A binder at this site faces mixed chemistry: nonpolar patches that favor burial lie beside charged side chains that need water or a partner. The target is an ArsR/SmtB family transcription factor from Actinomycetes, and the binder is a nanobody.

Target sequence: MPDPIDGVFAALADPTRRAILARLATGDATAGELAADFPISAQAVSKHLNVLETAGLIVRTREAQRRWCRIVPAQVRSVADWASQYERLWEERYDALDDYLGRLQQQQPKPQEEP

Starting nanobody: QVKLQESGGGLVQPGESLTLSCAVSVRLSDFNAMGWYRQAPGKQREMVASIFFGGIELYLDSVKGRFTVSRDNTKNTVKLQMNSLKPEDTAIYYCNAREFYRGGRTDYWGQGTQVTVSS

Co-folded model of the target and the binder:
Amino acid sequence: MPDPIDGVFAALADPTRRAILARLATGDATAGELAADFPISAQAVSKHLNVLETAGLIVRTREAQRRWCRIVPAQVRSVADWASQYERLWEERYDALDDYLGRLQQQQPKPQEEP
Amino acid sequence: QVKLQESGGGLVQPGESLTLSCAVSVRLSDFNAMGWYRQAPGKQREMVASIFFGGIELYLDSVKGRFTVSRDNTKNTVKLQMNSLKPEDTAIYYCNAREFYRGGRTDYWGQGTQVTVSS
Repeated sequence: MPDPIDGVFAALADPTRRAILARLATGDATAGELAADFPISAQAVSKHLNVLETAGLIVRTREAQRRWCRIVPAQVRSVADWASQYERLWEERYDALDDYLGRLQQQQPKPQEEP
Repeated sequence: QVKLQESGGGLVQPGESLTLSCAVSVRLSDFNAMGWYRQAPGKQREMVASIFFGGIELYLDSVKGRFTVSRDNTKNTVKLQMNSLKPEDTAIYYCNAREFYRGGRTDYWGQGTQVTVSS
């Protein structure tokens, strides 16, 4: 059974799609506005948006006579959640630094104890 | 008031290199995208290379592998390294910065610098 996050990673493996998401993080946009913001054809924008929508990274909503594209923050969070399982690699290094600094503090006070 | 000032344009022979530089009067982090556009006579302005937030770089297909955009946040400058220049690269090159919002964007433009590649 495919891992649901596989689709998210596949969708994010393209720099244009990542740039489209970054643009949408600042506010909703129509497909036409995205085509004007990026150096690609309107057809190419439509294909990228379909990939992002299929991965659940965007939704399209109709408001008045405009079709807005909107980023889905919860789906973007799935990448952060996946990455967080590796945070211990950084924590182990910080823990070692913390231990070192603690030892320095315990050893520090002797020669400069001035009244 | 945001000011963008380009430098580094000039006349070169095919195959030569130029570096364009853009001095920005405010912090680069104030913008969502920064980069370079160009306009040849009788043509529409087109994006050449841009850096989007997160460090994502996008390039016009015809310059990929020859041009490199970069930024220096401490010096508030954006640069375009142009290698292997061709006569079709002849244009006025403009520095651009963008702020995005729902349904729109604000563009800030420099005055432009001429790049001419002799034929």

Numbering runs sequentially along each chain, without an antibody scheme. All structures and binding outcomes here are computed, not measured. Each design modifies the template, the best nanobody so far, and is compared with it.

## Design 1: G55F

What happens when CDR2's G55, which has no steady target contact, becomes phenylalanine?

Result: The design is predicted to bind better and becomes the template. F55 has no steady contact either, so the contacts do not explain the gain.

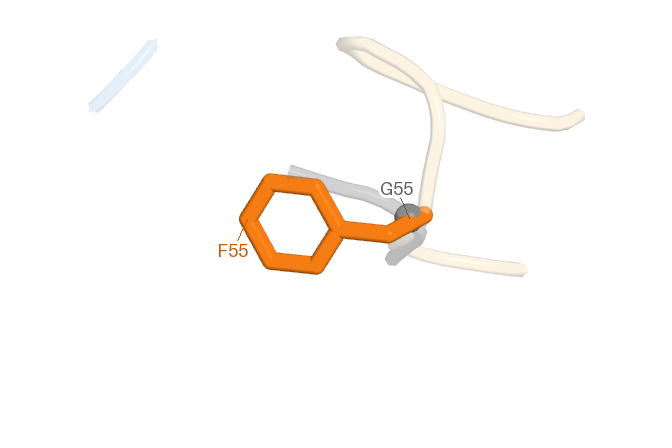
G55F, with no target residue near enough to draw; close-ups show old side chains in gray, new ones in orange and target residues in blue. Here and below, any dashes link polar atoms that lie close in one sampled model; the text goes by what most predictions agree on, which may be fewer bonds.

## Design 2: L58T

CDR2's L58 rests against the target's P15, F38 and P39. How does a smaller, more polar threonine fare?

Result: Predicted binding is far worse. T58 reaches only P39, and the binder's F100 loses the target's T26. Leaving the nonpolar P15 and F38 less covered is a likely cost.

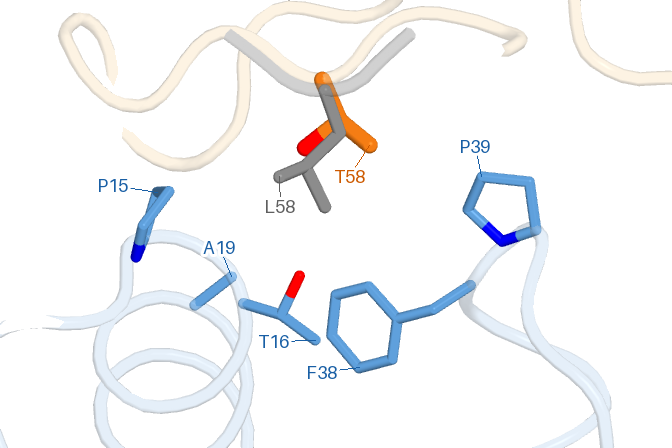
L58T beside the target's P15, F38 and P39.

## Design 3: I56T

What does threonine do in place of CDR2's I56, which touches the target's P15, R18 and A19?

Result: Predicted binding is about the same, so the template stays. T56 keeps P15 and A19, suggesting that the lost R18 contact matters little here.

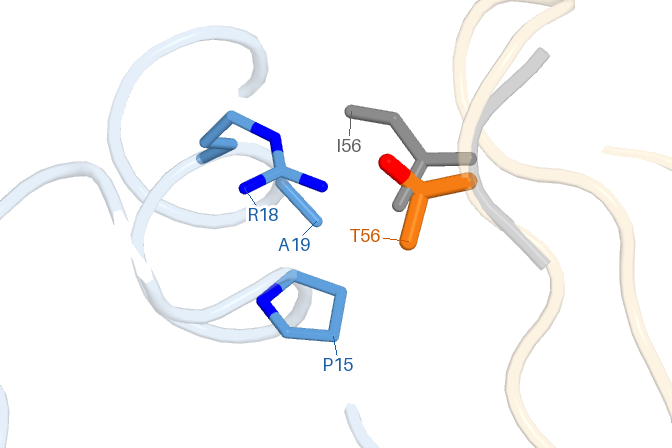
I56T with the target's P15, R18 and A19.

## Design 4: L58H and G103R

L58 lies on the target's P15, F38 and P39, while CDR3's G103 hydrogen-bonds to the target's D28, backbone to backbone. What if they become histidine and arginine?

Result: The pair is predicted to bind far worse, with no reliable placement on the target. Histidine may suit the nonpolar patch poorly, or the loop may need glycine's flexibility; the effects cannot be separated.

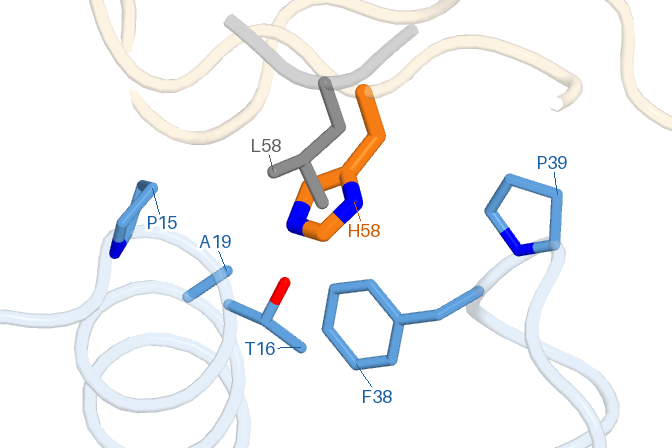
L58H near the target's P15, F38 and P39.

## Design 5: R98I

CDR3's R98 hydrogen-bonds to the backbone of the target's D37. What follows from trading it for isoleucine?

Result: This design is predicted to bind better and is the new template. I98 makes no steady target contact. The binder's L58 gains the target's T16, while its R105 stops packing against D37 but keeps their salt bridge. The old hydrogen bond seems dispensable, though the gain has no clear explanation.

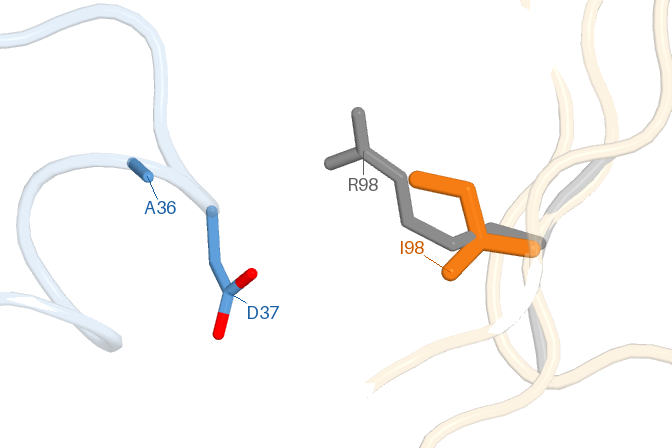
R98I beside the target's A36 and D37.

## Design 6: L28I

Does it matter if CDR1's L28, which has no steady target contact, becomes its isomer isoleucine?

Result: Predicted binding is essentially unchanged, and the substitution is not kept. I28 also stays off the interface.

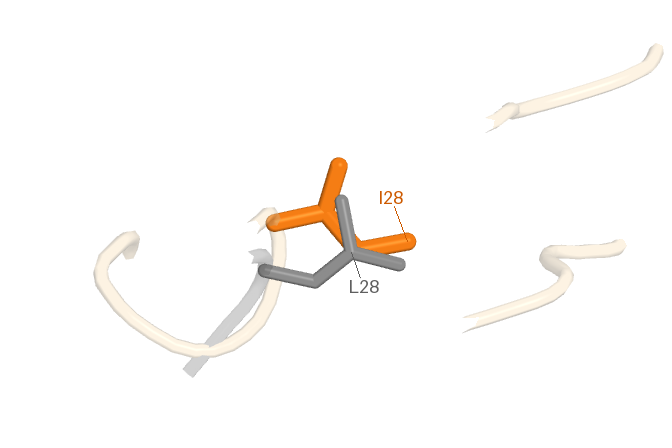
L28I, with no target residue within drawing range.

## Design 7: F100Y and R102P

In CDR3, F100 lies against the target's R23, T26 and D37. R102 touches the target's G27, D28 and W68 and forms salt bridges with D28 and E63, despite the like-charged R70 nearby. How do tyrosine and proline compare?

Result: Together they are predicted to bind far worse. Y100 keeps the same neighbors, but P102 only grazes T26. The binder's Y101 and G104 lose their backbone hydrogen bonds to R23, as does G103 to D28. Proline removes the charge and may also distort the loop.

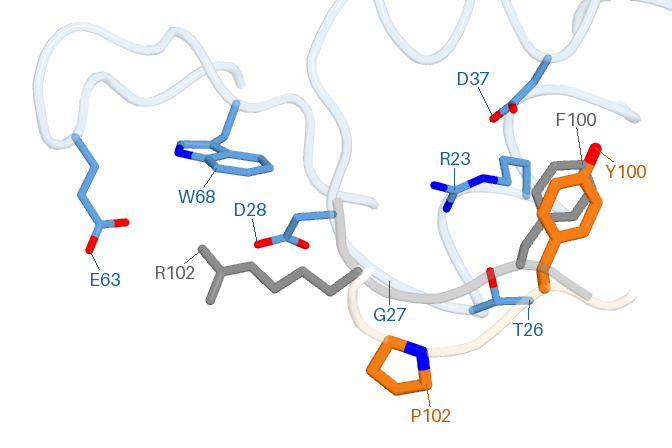
F100Y and R102P among the target's R23, T26, D28, D37, E63 and W68.

## Design 8: F100Y

What does tyrosine alone do at F100's site against the target's R23, T26 and D37?

Result: It is predicted to bind worse. The contacts are unchanged, so the added hydroxyl may simply be poorly accommodated. The steeper drop in design 7 points to an additional cost from R102P.

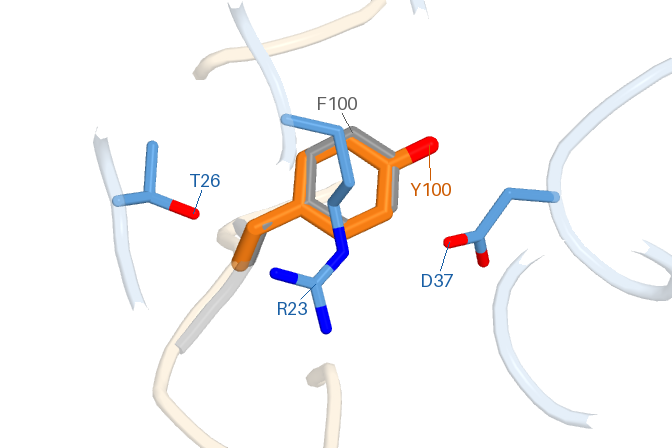
F100Y with the target's R23, T26 and D37.

## Design 9: F52G

CDR2's F52 sits on the target's A19 and F38. What happens without its side chain?

Result: Far worse binding is predicted. G52 has no steady contact, and the binder's F53, L58 and G104 lose the target's T26, P15 and R23 respectively, although framework M47 gains D37. The ring probably helps seat both loops.

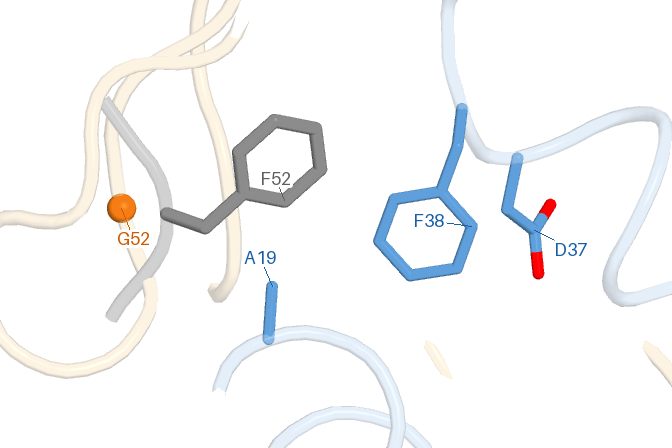
F52G near the target's A19, D37 and F38.

## Design 10: R105S

CDR3's R105 forms a salt bridge with the target's D37 and a hydrogen bond to the A36 backbone. How does serine behave here?

Result: The nanobody is predicted to bind far worse. It adopts a different pose, with S105 touching and hydrogen-bonding to the target's R18. The charge pair with D37 probably helps set the orientation.

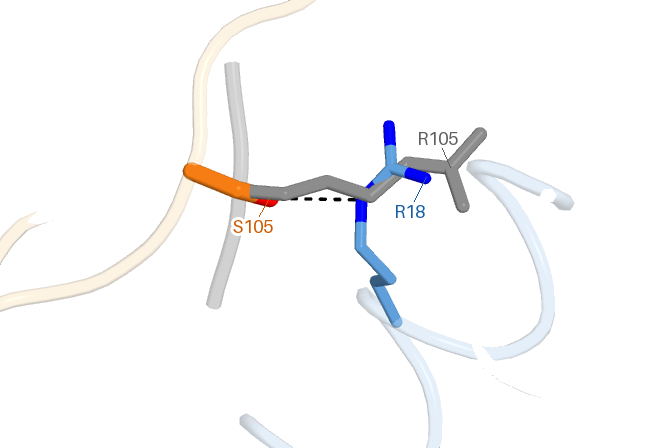
R105S and the target's R18, with the two binders superimposed.

## Design 11: I56V and L58Q

I56 touches the target's P15, R18 and A19, and L58 now covers P15, T16, F38 and P39. What do valine and glutamine bring?

Result: Predicted binding is worse. V56 keeps P15 and A19, while Q58 only brushes F38, P39 and I40. The binder's F53 trades T26 for A19 and F38, and F55 reaches R18. Since threonine was tolerated at 56, polar glutamine is the likelier cause, though neither substitution is tested alone.

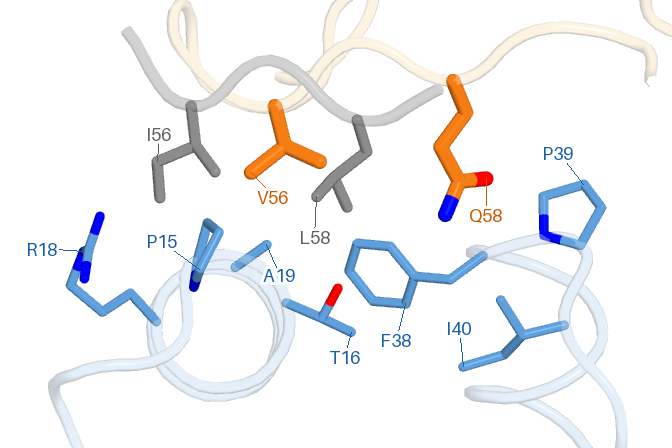
I56V and L58Q over the target's P15, R18, A19, F38 and P39.

## Design 12: F100L

Can leucine stand in for F100 against the target's R23, T26 and D37?

Result: This version is predicted to bind far worse and finds no dependable pose. Nonpolar character alone seems insufficient; the flat ring probably matters.

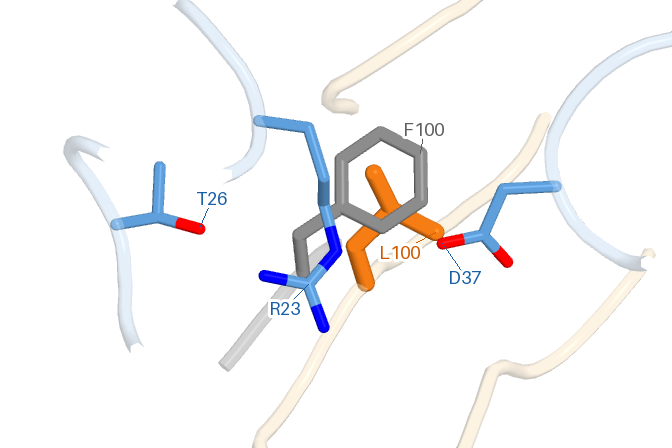
F100L beside the target's R23, T26 and D37.

## Design 13: F53P and R105K

CDR2's F53 touches the target's A22, R23 and T26, and R105 engages A36 and D37. What changes with proline and lysine?

Result: The combination is predicted to bind worse. P53 retains only A22, and K105 keeps the D37 salt bridge without the A36 hydrogen bond. The binder's L58 swaps P39 for A19. Either substitution could be responsible.

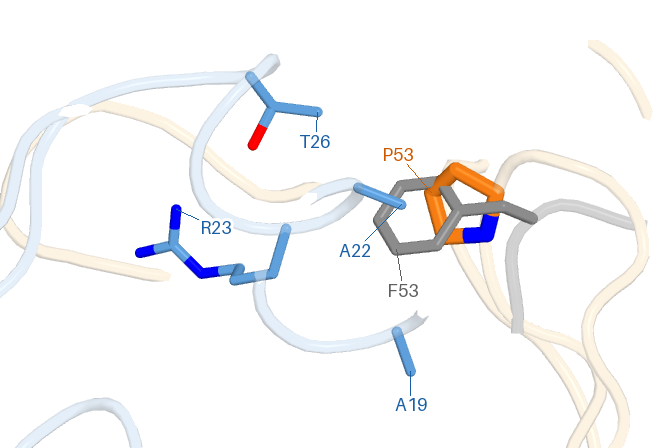
F53P with the target's A19, A22, R23 and T26.

## Design 14: I56F and L58T

I56 contacts the target's P15, R18 and A19, and L58 its P15, T16, F38 and P39. What if the first grows to phenylalanine while the second shrinks to threonine?

Result: Better binding is predicted, making this the template. F56 spans P15, T16, A19 and F38, while T58 just skims F38 and P39. The binder's F52 gains D37, F55 gains R18, F53 trades T26 for F38, and R105 loses its A36 hydrogen bond. L58T alone fared badly earlier, so F56 plausibly takes over leucine's role, though I56F is never tested separately.

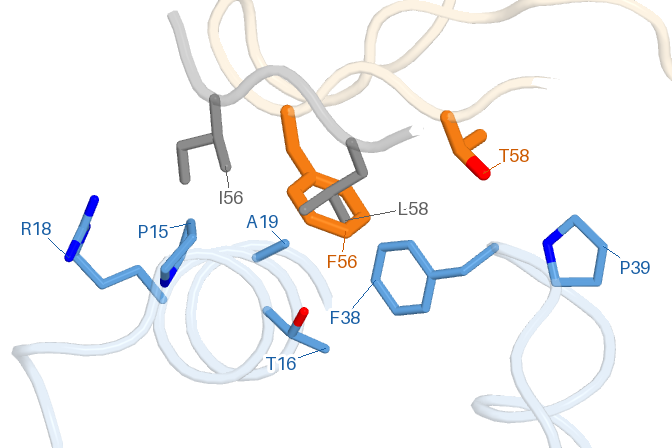
I56F and L58T over the target's P15, T16, A19, F38 and P39.

## Design 15: F55S and T58I

F55 now rests on the target's R18 and A19, while T58 lightly touches F38 and P39. How do serine and isoleucine fare?

Result: They are predicted to bind worse. I58 packs against F38, but S55 has no steady contact. Losing the ring may outweigh the new packing, although the effects are not isolated.

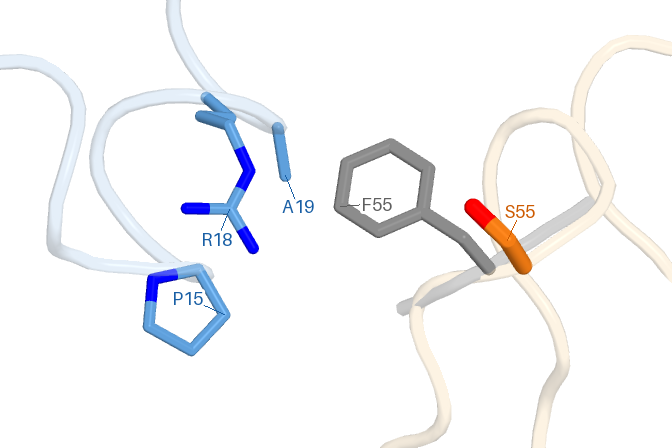
F55S near the target's P15, R18 and A19.

## Design 16: F55D

What does aspartate do in place of F55, next to the target's R18 and A19?

Result: Predicted binding becomes far worse. D55 forms no salt bridge with R18 or any other steady contact, and the binder's F53 loses F38. As with glycine and serine, a ring seems preferable here.

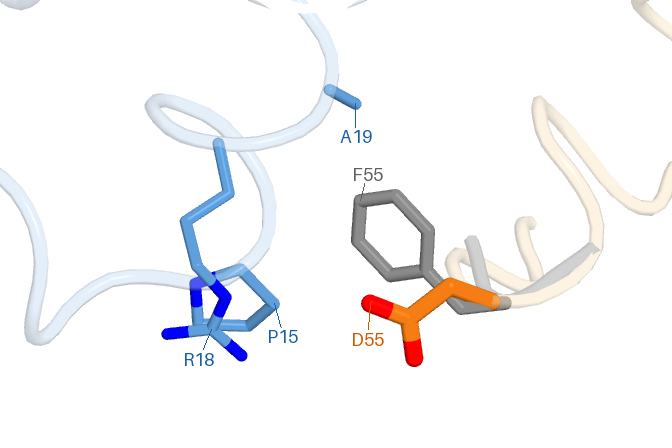
F55D beside the target's P15, R18 and A19.

## Design 17: F52V

F52 now touches the target's D37 and F38. Does valine fill the same role?

Result: The design is predicted to bind far worse. V52 keeps only F38, although the binder's F53 regains T26. Together with F52G, this suggests that the position needs bulk.

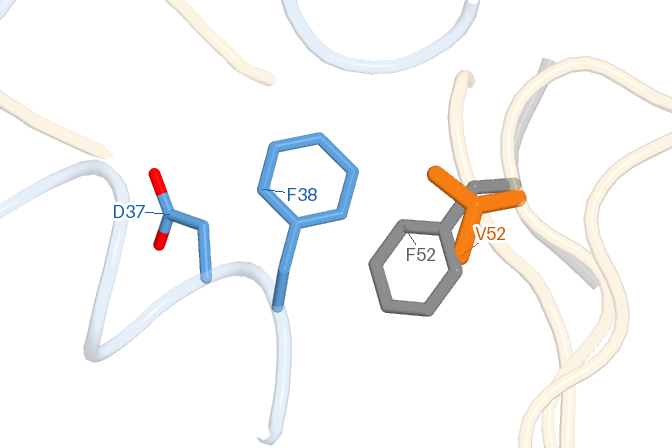
F52V with the target's D37 and F38.

## Design 18: F100S and R105Y

F100 lies on the target's R23, T26 and D37, and R105 pairs with D37. What happens with serine and tyrosine, respectively?

Result: Far worse binding is predicted, and no trustworthy pose emerges. Both positions were sensitive individually, so each loss may contribute.

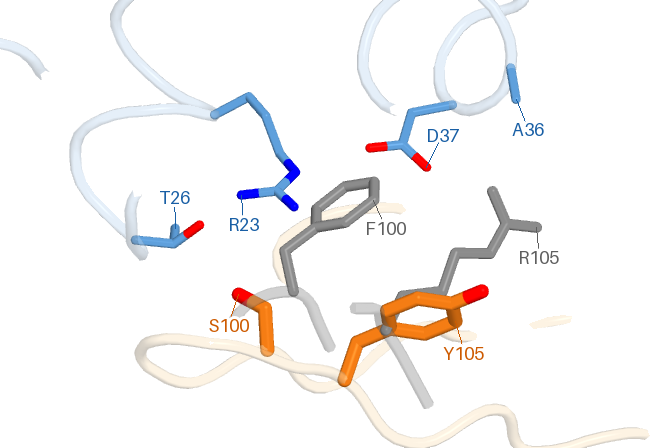
F100S and R105Y overlaid on the template's pose, with the target's R23, T26, A36 and D37.

## What this target wants

The best overall is design 14, which carries G55F, I56F, L58T and R98I and is predicted to bind far better than the starting nanobody.

Final sequence: QVKLQESGGGLVQPGESLTLSCAVSVRLSDFNAMGWYRQAPGKQREMVASIFFGFFETYLDSVKGRFTVSRDNTKNTVKLQMNSLKPEDTAIYYCNAIEFYRGGRTDYWGQGTQVTVSS

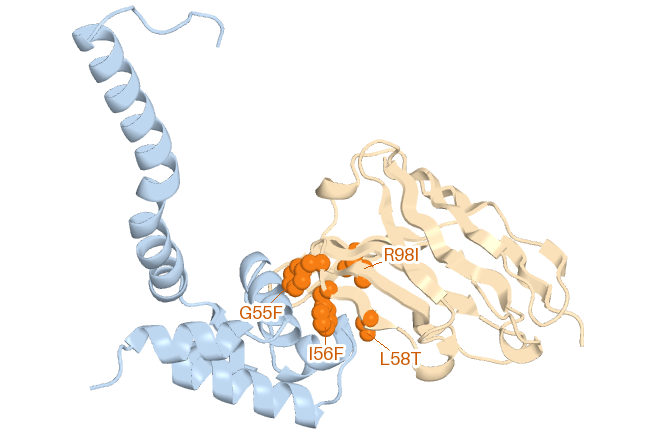
The final complex, with the target in pale blue, the binder in pale orange and side chains that differ from the start as orange spheres.

The predictions favor an aromatic CDR2, with F52, F53, F55 and F56 covering the target's helical surface around P15, A19, A22 and F38. The evidence is strongest for F52 and F55. A small residue at binder position 58 is favored only alongside F56.

In CDR3, they favor phenylalanine at 100 over tyrosine or leucine, and arginines at 102 and 105 facing the target's D28, E63 and D37. The backbone of binder residues 101 to 104 hydrogen-bonds to the target's R23 and D28, while position 98 does better as isoleucine than arginine.

The changes to avoid, by these predictions, are shrinking F52, putting a small polar or acidic residue at 55, removing the charge at 105, and placing proline at 102.